Side-chain swaps in a nanobody against an SRPBCC family protein

The target was an SRPBCC family protein from Thermomonosporaceae.

Target sequence: MPQRTGPYTIVGEAVAYADAEVIFKHVAVAEAWNEWGSFPVRARRERAGEPTPNGVGAVRAIPPARERVVAYDPPRHYAYIALSGLPVREYRADVTLRPNGTKTLIRWEGRFEPRYPGTGPLLSAFLSRMLGSFARRVAHHSAHCEPGCPARLPNVL

Starting nanobody, numbered sequentially along the chain: EVQLVESGGGLVQPGGSLRLSCTTSTSIRDGSGMGWYRQAPGKQRELVASITSDGITYYADSMKGRFTISRDNARNTVFLEMNNLTTEDTAVYYCNALLVGGIEPAKDYWGQGTQVTVSS

Co-folded model of the target and the binder:
Amino acid sequence: MPQRTGPYTIVGEAVAYADAEVIFKHVAVAEAWNEWGSFPVRARRERAGEPTPNGVGAVRAIPPARERVVAYDPPRHYAYIALSGLPVREYRADVTLRPNGTKTLIRWEGRFEPRYPGTGPLLSAFLSRMLGSFARRVAHHSAHCEPGCPARLPNVL
Amino acid sequence: EVQLVESGGGLVQPGGSLRLSCTTSTSIRDGSGMGWYRQAPGKQRELVASITSDGITYYADSMKGRFTISRDNARNTVFLEMNNLTTEDTAVYYCNALLVGGIEPAKDYWGQGTQVTVSS
């Protein structure tokens, strides 16, 4: 049977009881991903963006992926593309934050083309579950973040 | 308007002690912690000590038992007791909290800072 070649769209959503700026800092500061995301390997910024170090052009290691920031509009919109580390060709993720009273809606939307034929449906299911996990984890952490988290320092945006 | 107000800073001789206080203008009723940071001239702001909502404390390595953080939730206050101070402790000390203000989402707040100067 012929497989769909793409593009695939995936979505993860969560509701956070935290201000949009708090959540945005946790997405934008690569080192905070170890705090909320429980990644076994250190996440870090490999290269700074301009004019802000965590902004557009920044390159981050979020193992197993390396990512470049392509949109940076605090506190509402953050987007990145995968440079390597995933079996995809043109992966882009967009994180949007929409305040609503005491809550902020997190929408983590990705799109990609599978690198290998026939892998699209499985990758879509896995990556969709991954984005849902990211949204839920960052939502919970942002409302309960302890001092010492890299995203709590001033001037990280 | 939520505010964090620090007090207790000042000039002290090496080996001396100070007690810093940070009082919030609203009830502390969340599951997040409060902490003290400091910033020396020309340096980045760094965590000194923190205390979680359930009382778990953390101290930066250089504080090695010289500092004690505590909280009094009834008075919406966090304290930092500093002993055996050295000139390297000279900095502006900031209180930080992630506060939930009833109908508002969790938001990150900083005080204006209180100066601590250790000089003979």
């Amino acid at each position: 049977m012929p497989q769909r070649t793409g593009p695939y769209t995936i979505v993860g959503e969560a509701v956070a009881y935290a201000d949009a700026e708090v959540i945005f800092k946790h997405v934008a500061v690569a080192e905070a991903w170890n705090e909320w995301g429980s990644f076994p390997v250190r996440a870090r910024r490999e290269r700074a963006g301009e004019p802000t170090p965590n902004g557009v052009g920044a390159v981050r290691a979020i193992p197993p992926a390396r990512e470049r920031v392509v949109a940076y509009d605090p506190p509402r919109h953050y987007a990145y593309i995968a440079l390597s580390g995933l079996p995809v060709r043109e992966y882009r993720a967009d994180v949007t934050l929409r305040p609503n009273g005491t809550k902020t809606l997190i929408r983590w939307e990705g799109r990609f083309e599978p690198r290998y034929p026939g892998t699209g449906p499985l990758l879509s299911a896995f990556l969709s579950r991954m984005l849902g996990s990211f949204a839920r984890r960052v939502a919970h952490h942002s409302a309960h973040c302890e001092p010492g988290c890299p995203a709590r320092l001033p001037n990280v945006l | 308007e939520v505010q964090l107000v620090e007090s207790g800073g000042g000039l002290v001789q090496p080996g001396g002690s100070l007690r810093l206080s940070c009082t919030t203008s609203t009830s502390i009723r969340d599951g997040s912690g409060m902490g003290w940071y400091r910033q020396a001239p020309g340096k980045q702001r760094e965590l000194v000590a923190s205390i979680t909502s359930d009382g778990i404390t953390y101290y930066a390595d250089s504080m090695k038992g010289r500092f004690t953080i505590s909280r009094d939730n009834a008075r919406n206050t966090v304290f930092l007791e500093m002993n055996n101070l050295t000139t390297e402790d000279t900095a502006v000390y900031y209180c930080n909290a992630l506060l939930v203000g009833g109908i508002e989402p969790a938001k990150d707040y900083w005080g204006q800072g209180t100066q601590v100067t250790v000089s003979s």

All structures and effects on binding were a model's predictions rather than measurements.

1. The first variant made the swaps G33→K + T52→R + D54→E in the starting binder, its parent. In CDR1, the G33 backbone had hydrogen-bonded to target E146; in CDR2, T52 had rested against that glutamate and D54 had no steady contact. Per the model, binding moved upward, and this variant became the parent. K33 lay against target E146 and P147 and made a backbone hydrogen bond with target R152, R52 formed a salt bridge with E146, and E54 stayed free. Positive charge around the glutamate probably helped, although no swap was isolated.

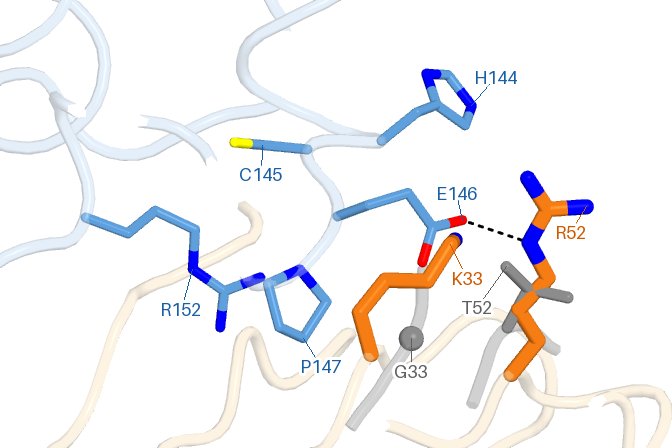
G33→K + T52→R near target E146, P147 and R152, with old side chains gray, new ones orange and target residues blue. Dashes in these pictures mark polar contacts in a single prediction; the text goes by what most predictions agree on, which may be fewer bonds.

2. R52→Y + L98→D + P105→A altered the new salt bridge and two CDR3 residues: L98, which had touched target H144 and C145, and P105, which had touched target A18, D19 and T102. Predicted binding worsened sharply. The model could not place the binder with confidence, perhaps because an ion pair and two nonpolar contacts were disturbed together.

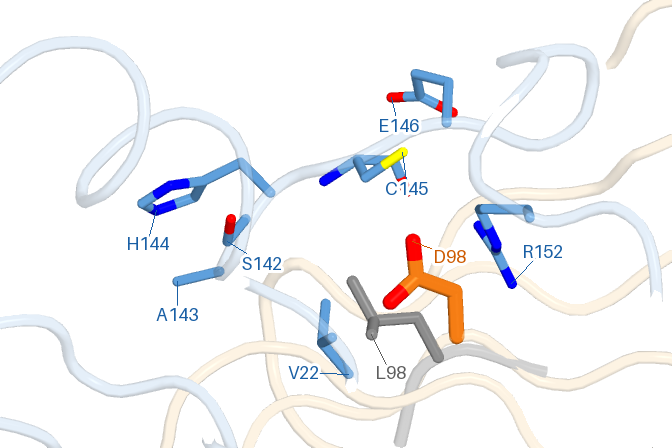
L98→D overlaid on the parent's pose, near target H144, C145 and E146.

3. L98→Y + A106→G replaced the same leucine and a CDR3 alanine that had paired its backbone with target Y17 and D19 while touching A18 and A143. This set was predicted to underperform the parent by a wide margin. Y98 left target H144 and C145 for V22, R152 and a hydrogen bond to the S142 backbone, while G106 kept only the bond to D19. Added bulk and a looser backbone may both have unsettled the loop.

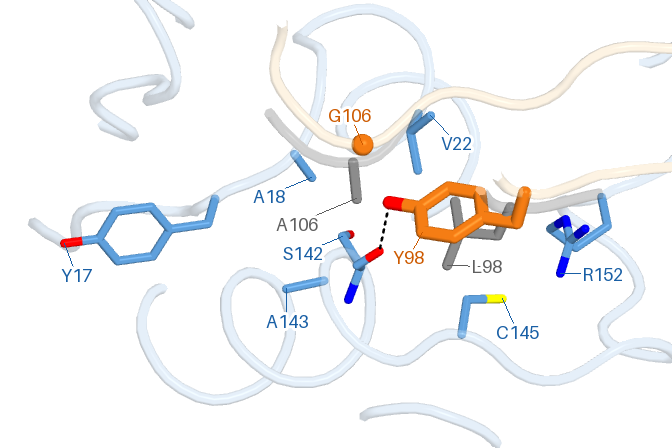
L98→Y + A106→G with target Y17, A18, V22, S142 and R152.

4. S50→E + A106→G combined that glycine with a swap of the CDR2 serine lying against target P147. Bearing both, the binder was expected to bind much less strongly. No reliable complex emerged, so the cost of a charge beside the proline could not be separated from that of a more flexible CDR3.

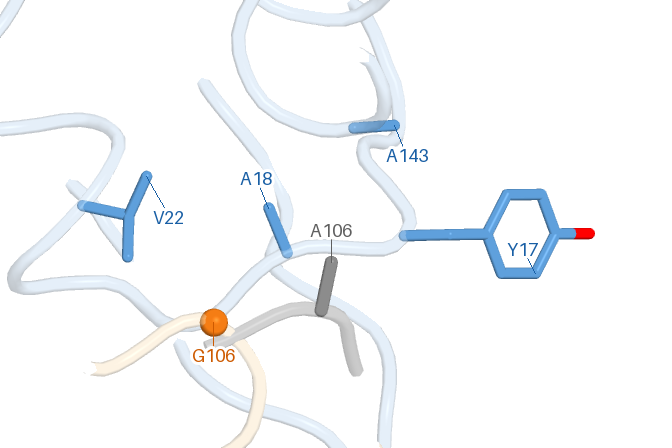
A106→G with target Y17, A18, V22 and A143.

5. N96→Y + K107→S changed two CDR3 residues, the first hydrogen-bonded to target R152 and the second resting on target D19. Grafting them onto the parent greatly loosened its modelled grip. The new contacts were uncertain; the ring may have crowded the arginine, or the lysine's charge may have been missed beside the aspartate.

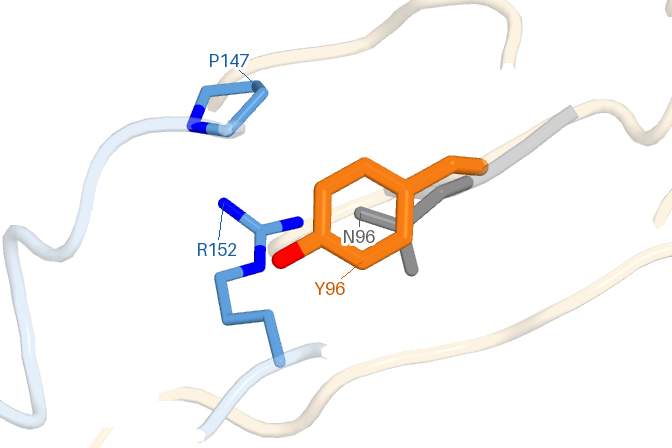
N96→Y overlaid on the parent's pose, near target P147 and R152.

6. A106→W alone enlarged the alanine that sat against target A18 and A143. Per the model, binding fell far below the parent's, and no dependable arrangement was found. The indole probably could not fit where the two backbones approached closely enough to hydrogen-bond.

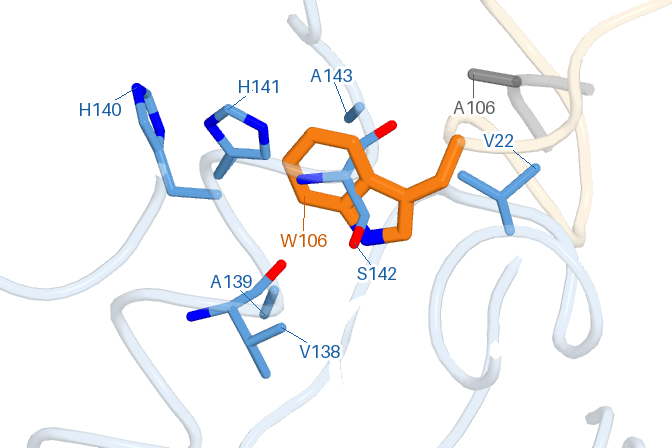
A106→W overlaid on the parent's pose, near target V22, S142 and A143.

7. L98→E alone put a carboxylate in place of the leucine against target H144 and C145. Computed binding worsened greatly, leaving the binder's position unresolved. This patch seemed to prefer a nonpolar partner, plausibly because burying a charge strips it of water at considerable cost.

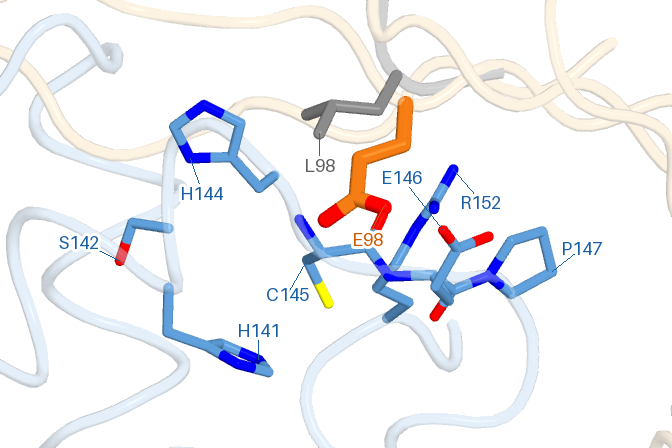
L98→E overlaid on the parent's pose, near target H144, C145 and E146.

8. M34→V + N96→D changed a CDR1 methionine that only grazed target P147 and the asparagine bonded to target R152. The pair outperformed the parent in prediction and was carried forward. V34 remained peripheral, whereas D96 formed a salt bridge with R152. Binder D108 switched its own salt bridge from R152 to target K25, and binder W110 settled against R152. The extra ion pair was the likeliest cause, though V34 may have contributed.

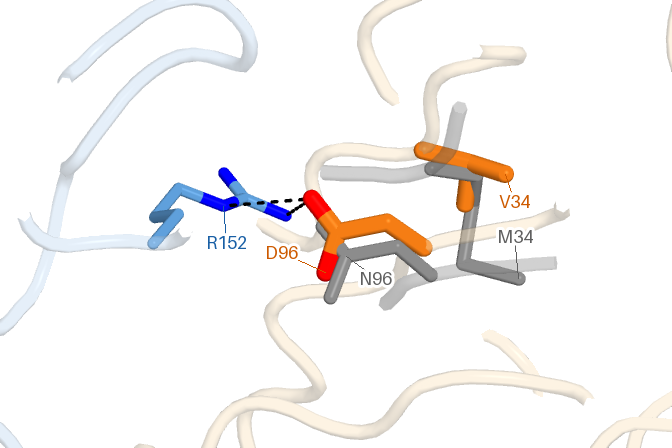
M34→V + N96→D with target R152.

9. K33→R + E104→Q + A106→Q replaced the lysine on target E146 and P147, a CDR3 glutamate skimming target T102, and the backbone-paired alanine. With these swaps, the binder was predicted to bind far less strongly. R33 gained a salt bridge to target E146 and a hydrogen bond to the H144 backbone, and Q104 stayed marginal. However, Q106 lost target Y17 and A18, and binder K107 left target D19, suggesting that disruption along CDR3 outweighed the gains.

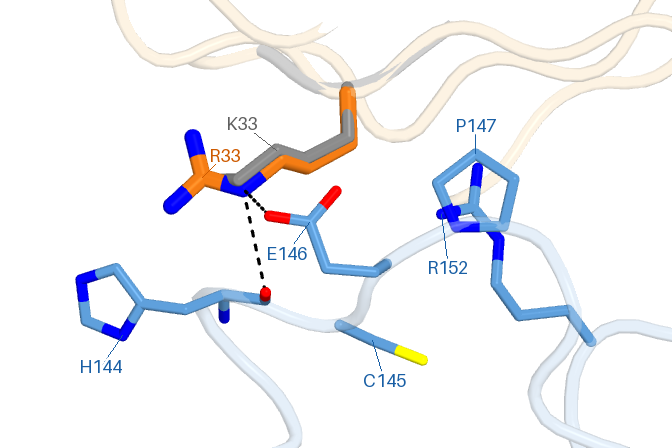
K33→R with target H144, C145, E146 and R152.

10. K33→E + V100→D + G101→N reversed that lysine's charge and altered two CDR3 residues, of which V100 had brushed target A143 and G101 had no lasting contact. Grafting the set onto the parent severely weakened its computed grip. No trustworthy structure resulted, but repulsion between binder E33 and target E146 was a plausible factor.

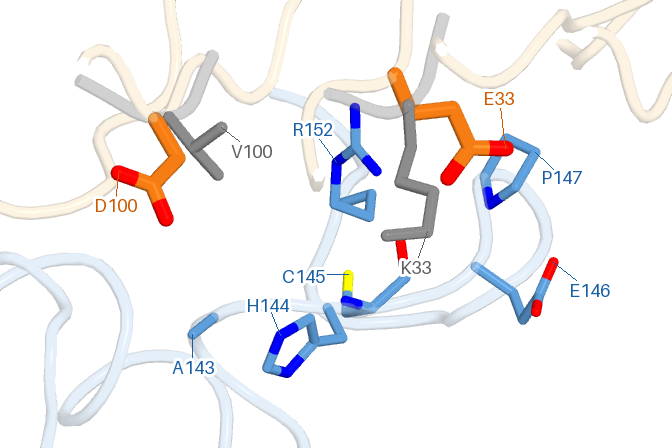
K33→E + V100→D with target A143, E146 and P147.

11. G35→L + S50→N + K107→F enlarged two residues by target P147, the CDR1 glycine having scarcely reached it, and replaced the lysine on target D19. Per the model, binding dropped steeply. The complex was too uncertain to interpret, leaving crowding at the proline and loss of charge near the aspartate as possibilities.

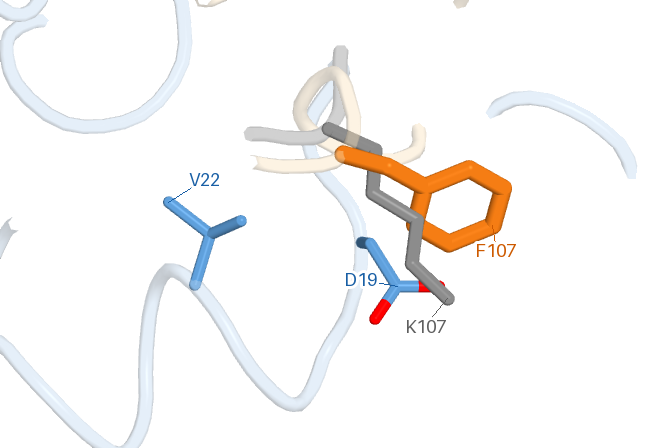
K107→F overlaid on the parent's pose, near target D19 and V22.

12. I103→D replaced a CDR3 isoleucine in glancing contact with target T102. Predicted binding improved, and the variant became the parent. D103 was just as marginal, so the contacts did not explain the gain. A charged group may simply have suited the edge of the interface better than a hydrophobic one.

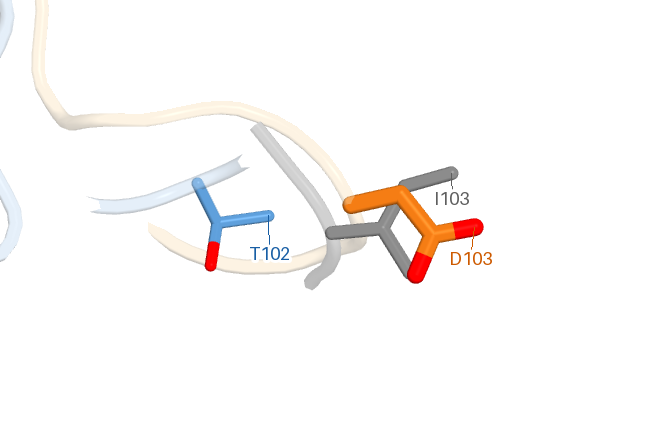
I103→D with target T102.

13. D96→W exchanged the aspartate paired with target R152 for a large aromatic residue. In the model, this swap fell far short of the parent and gave no well-defined complex. The lost charge and added bulk probably both mattered, consistent with the earlier tyrosine-bearing variant.

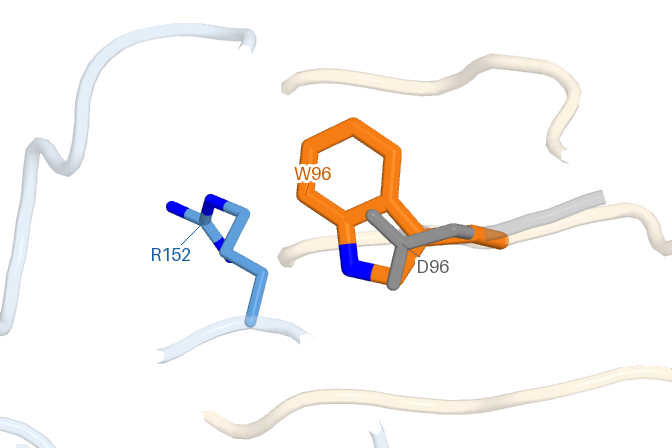
D96→W with target R152.

14. D103→H + K107→L changed the aspartate near target T102 and the lysine against target D19. Bearing these swaps, the binder was expected to bind much more weakly. H103 still grazed T102 and L107 still lay on D19, so the contacts offered no explanation. The two charges may have mattered through longer-range attraction or loop shape.

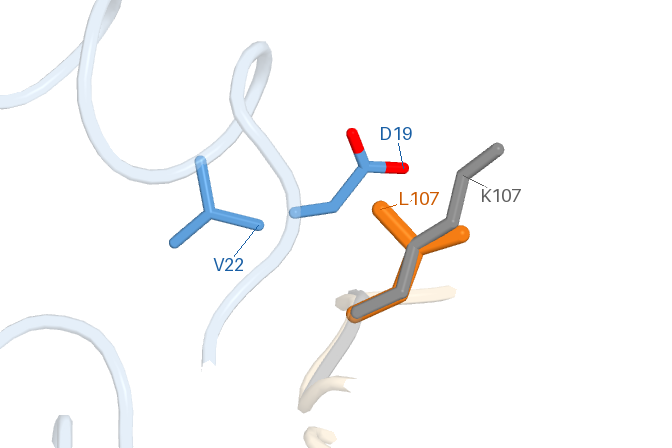
K107→L with target D19 and V22.

15. K33→A + L98→F shortened the lysine on target E146 and P147 and enlarged the leucine on target H144 and C145. Adding both to the parent loosened its predicted hold considerably. A33 made no steady contact, while F98 kept the leucine's partners and also reached target A143 and R152, against which binder W110 no longer packed. Either the missing lysine or intrusion by the ring could have been responsible.

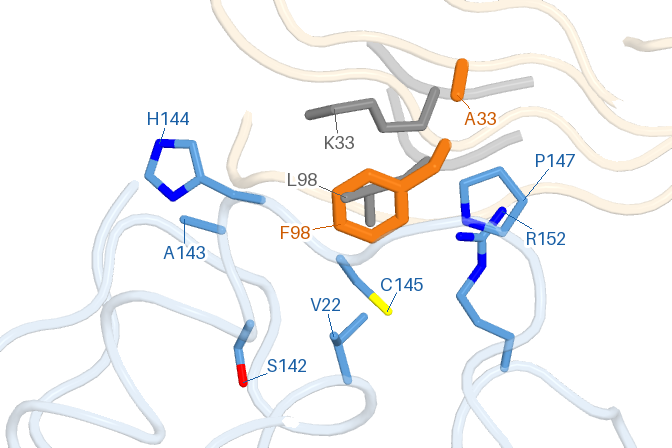
K33→A + L98→F with target A143, H144, C145, P147 and R152.

16. K33→Y + L98→N + A106→V changed the same two residues along with the alanine against target A18 and A143. Per the model, binding moved far downward. Y33 touched target P147 and hydrogen-bonded to R152 but left E146, N98 only skimmed target C145 and R152, and V106 preserved the alanine's contacts. This pointed tentatively to binder positions 33 and 98.

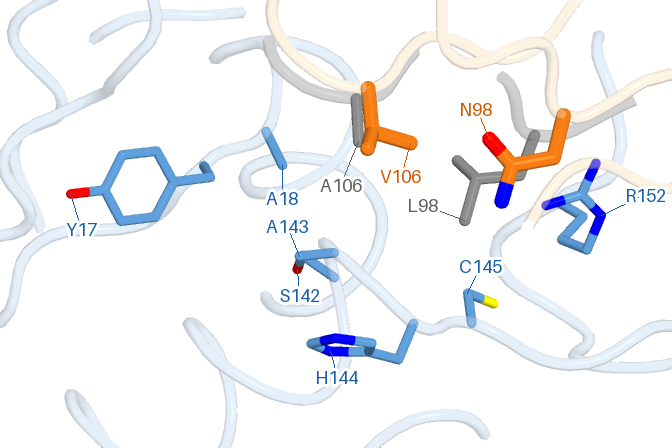
L98→N + A106→V with target Y17, A18, A143, C145 and R152.

17. P105→S alone replaced the proline nestled against target A18, D19 and T102. Computed binding worsened greatly. S105 retained only A18, suggesting that the ring had supplied both a packing surface and the rigidity to align the neighbouring backbone.

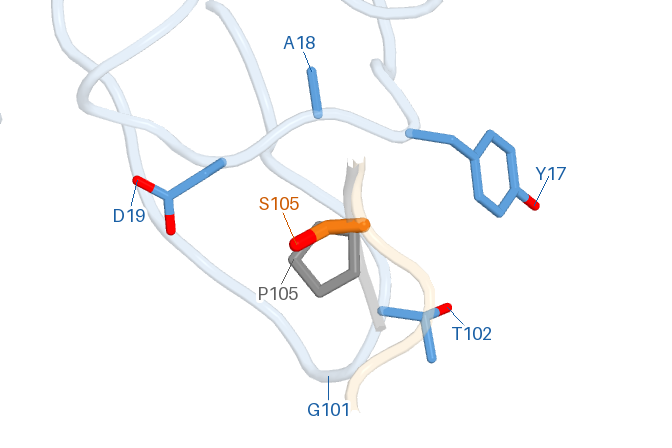
P105→S with target A18, D19 and T102.

The best design was variant 12, which carried G33→K + M34→V + T52→R + D54→E + N96→D + I103→D. It had a confidently modelled interface and was predicted to bind far better than the starting nanobody.

Final sequence: EVQLVESGGGLVQPGGSLRLSCTTSTSIRDGSKVGWYRQAPGKQRELVASIRSEGITYYADSMKGRFTISRDNARNTVFLEMNNLTTEDTAVYYCDALLVGGDEPAKDYWGQGTQVTVSS

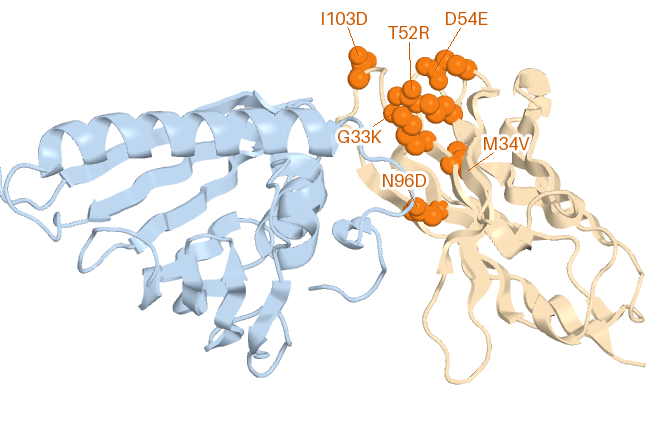
The final complex, with the target pale blue, the binder pale orange and side chains that differ from the start as orange spheres.

Overall, the predictions favored a binder that complemented the target's charges, with K33 and R52 beside target E146, D96 against target R152, D108 against target K25, and K107 alongside target D19. Much of this evidence came from combined swaps, and D108 was never varied. Binder Y37, L47 and S50 surrounded target P147, while binder Y37, R45 and W110 covered target L153 and P154, although the framework residues among these went untested.

In CDR3, the predictions favored a medium-sized nonpolar leucine at 98, proline at 105, a small alanine at 106 with its backbone paired to target Y17 and D19, and aspartate over isoleucine at the peripheral position 103. Single swaps argued against tryptophan at 96 or 106, negative charge at 98 and serine at 105. Combined swaps cautioned less directly against aromatic rings at 98, glycine at 106, larger residues at 50 and replacing the lysines at 33 or 107. New contacts brought no predicted benefit in variants that also gave up these established ones.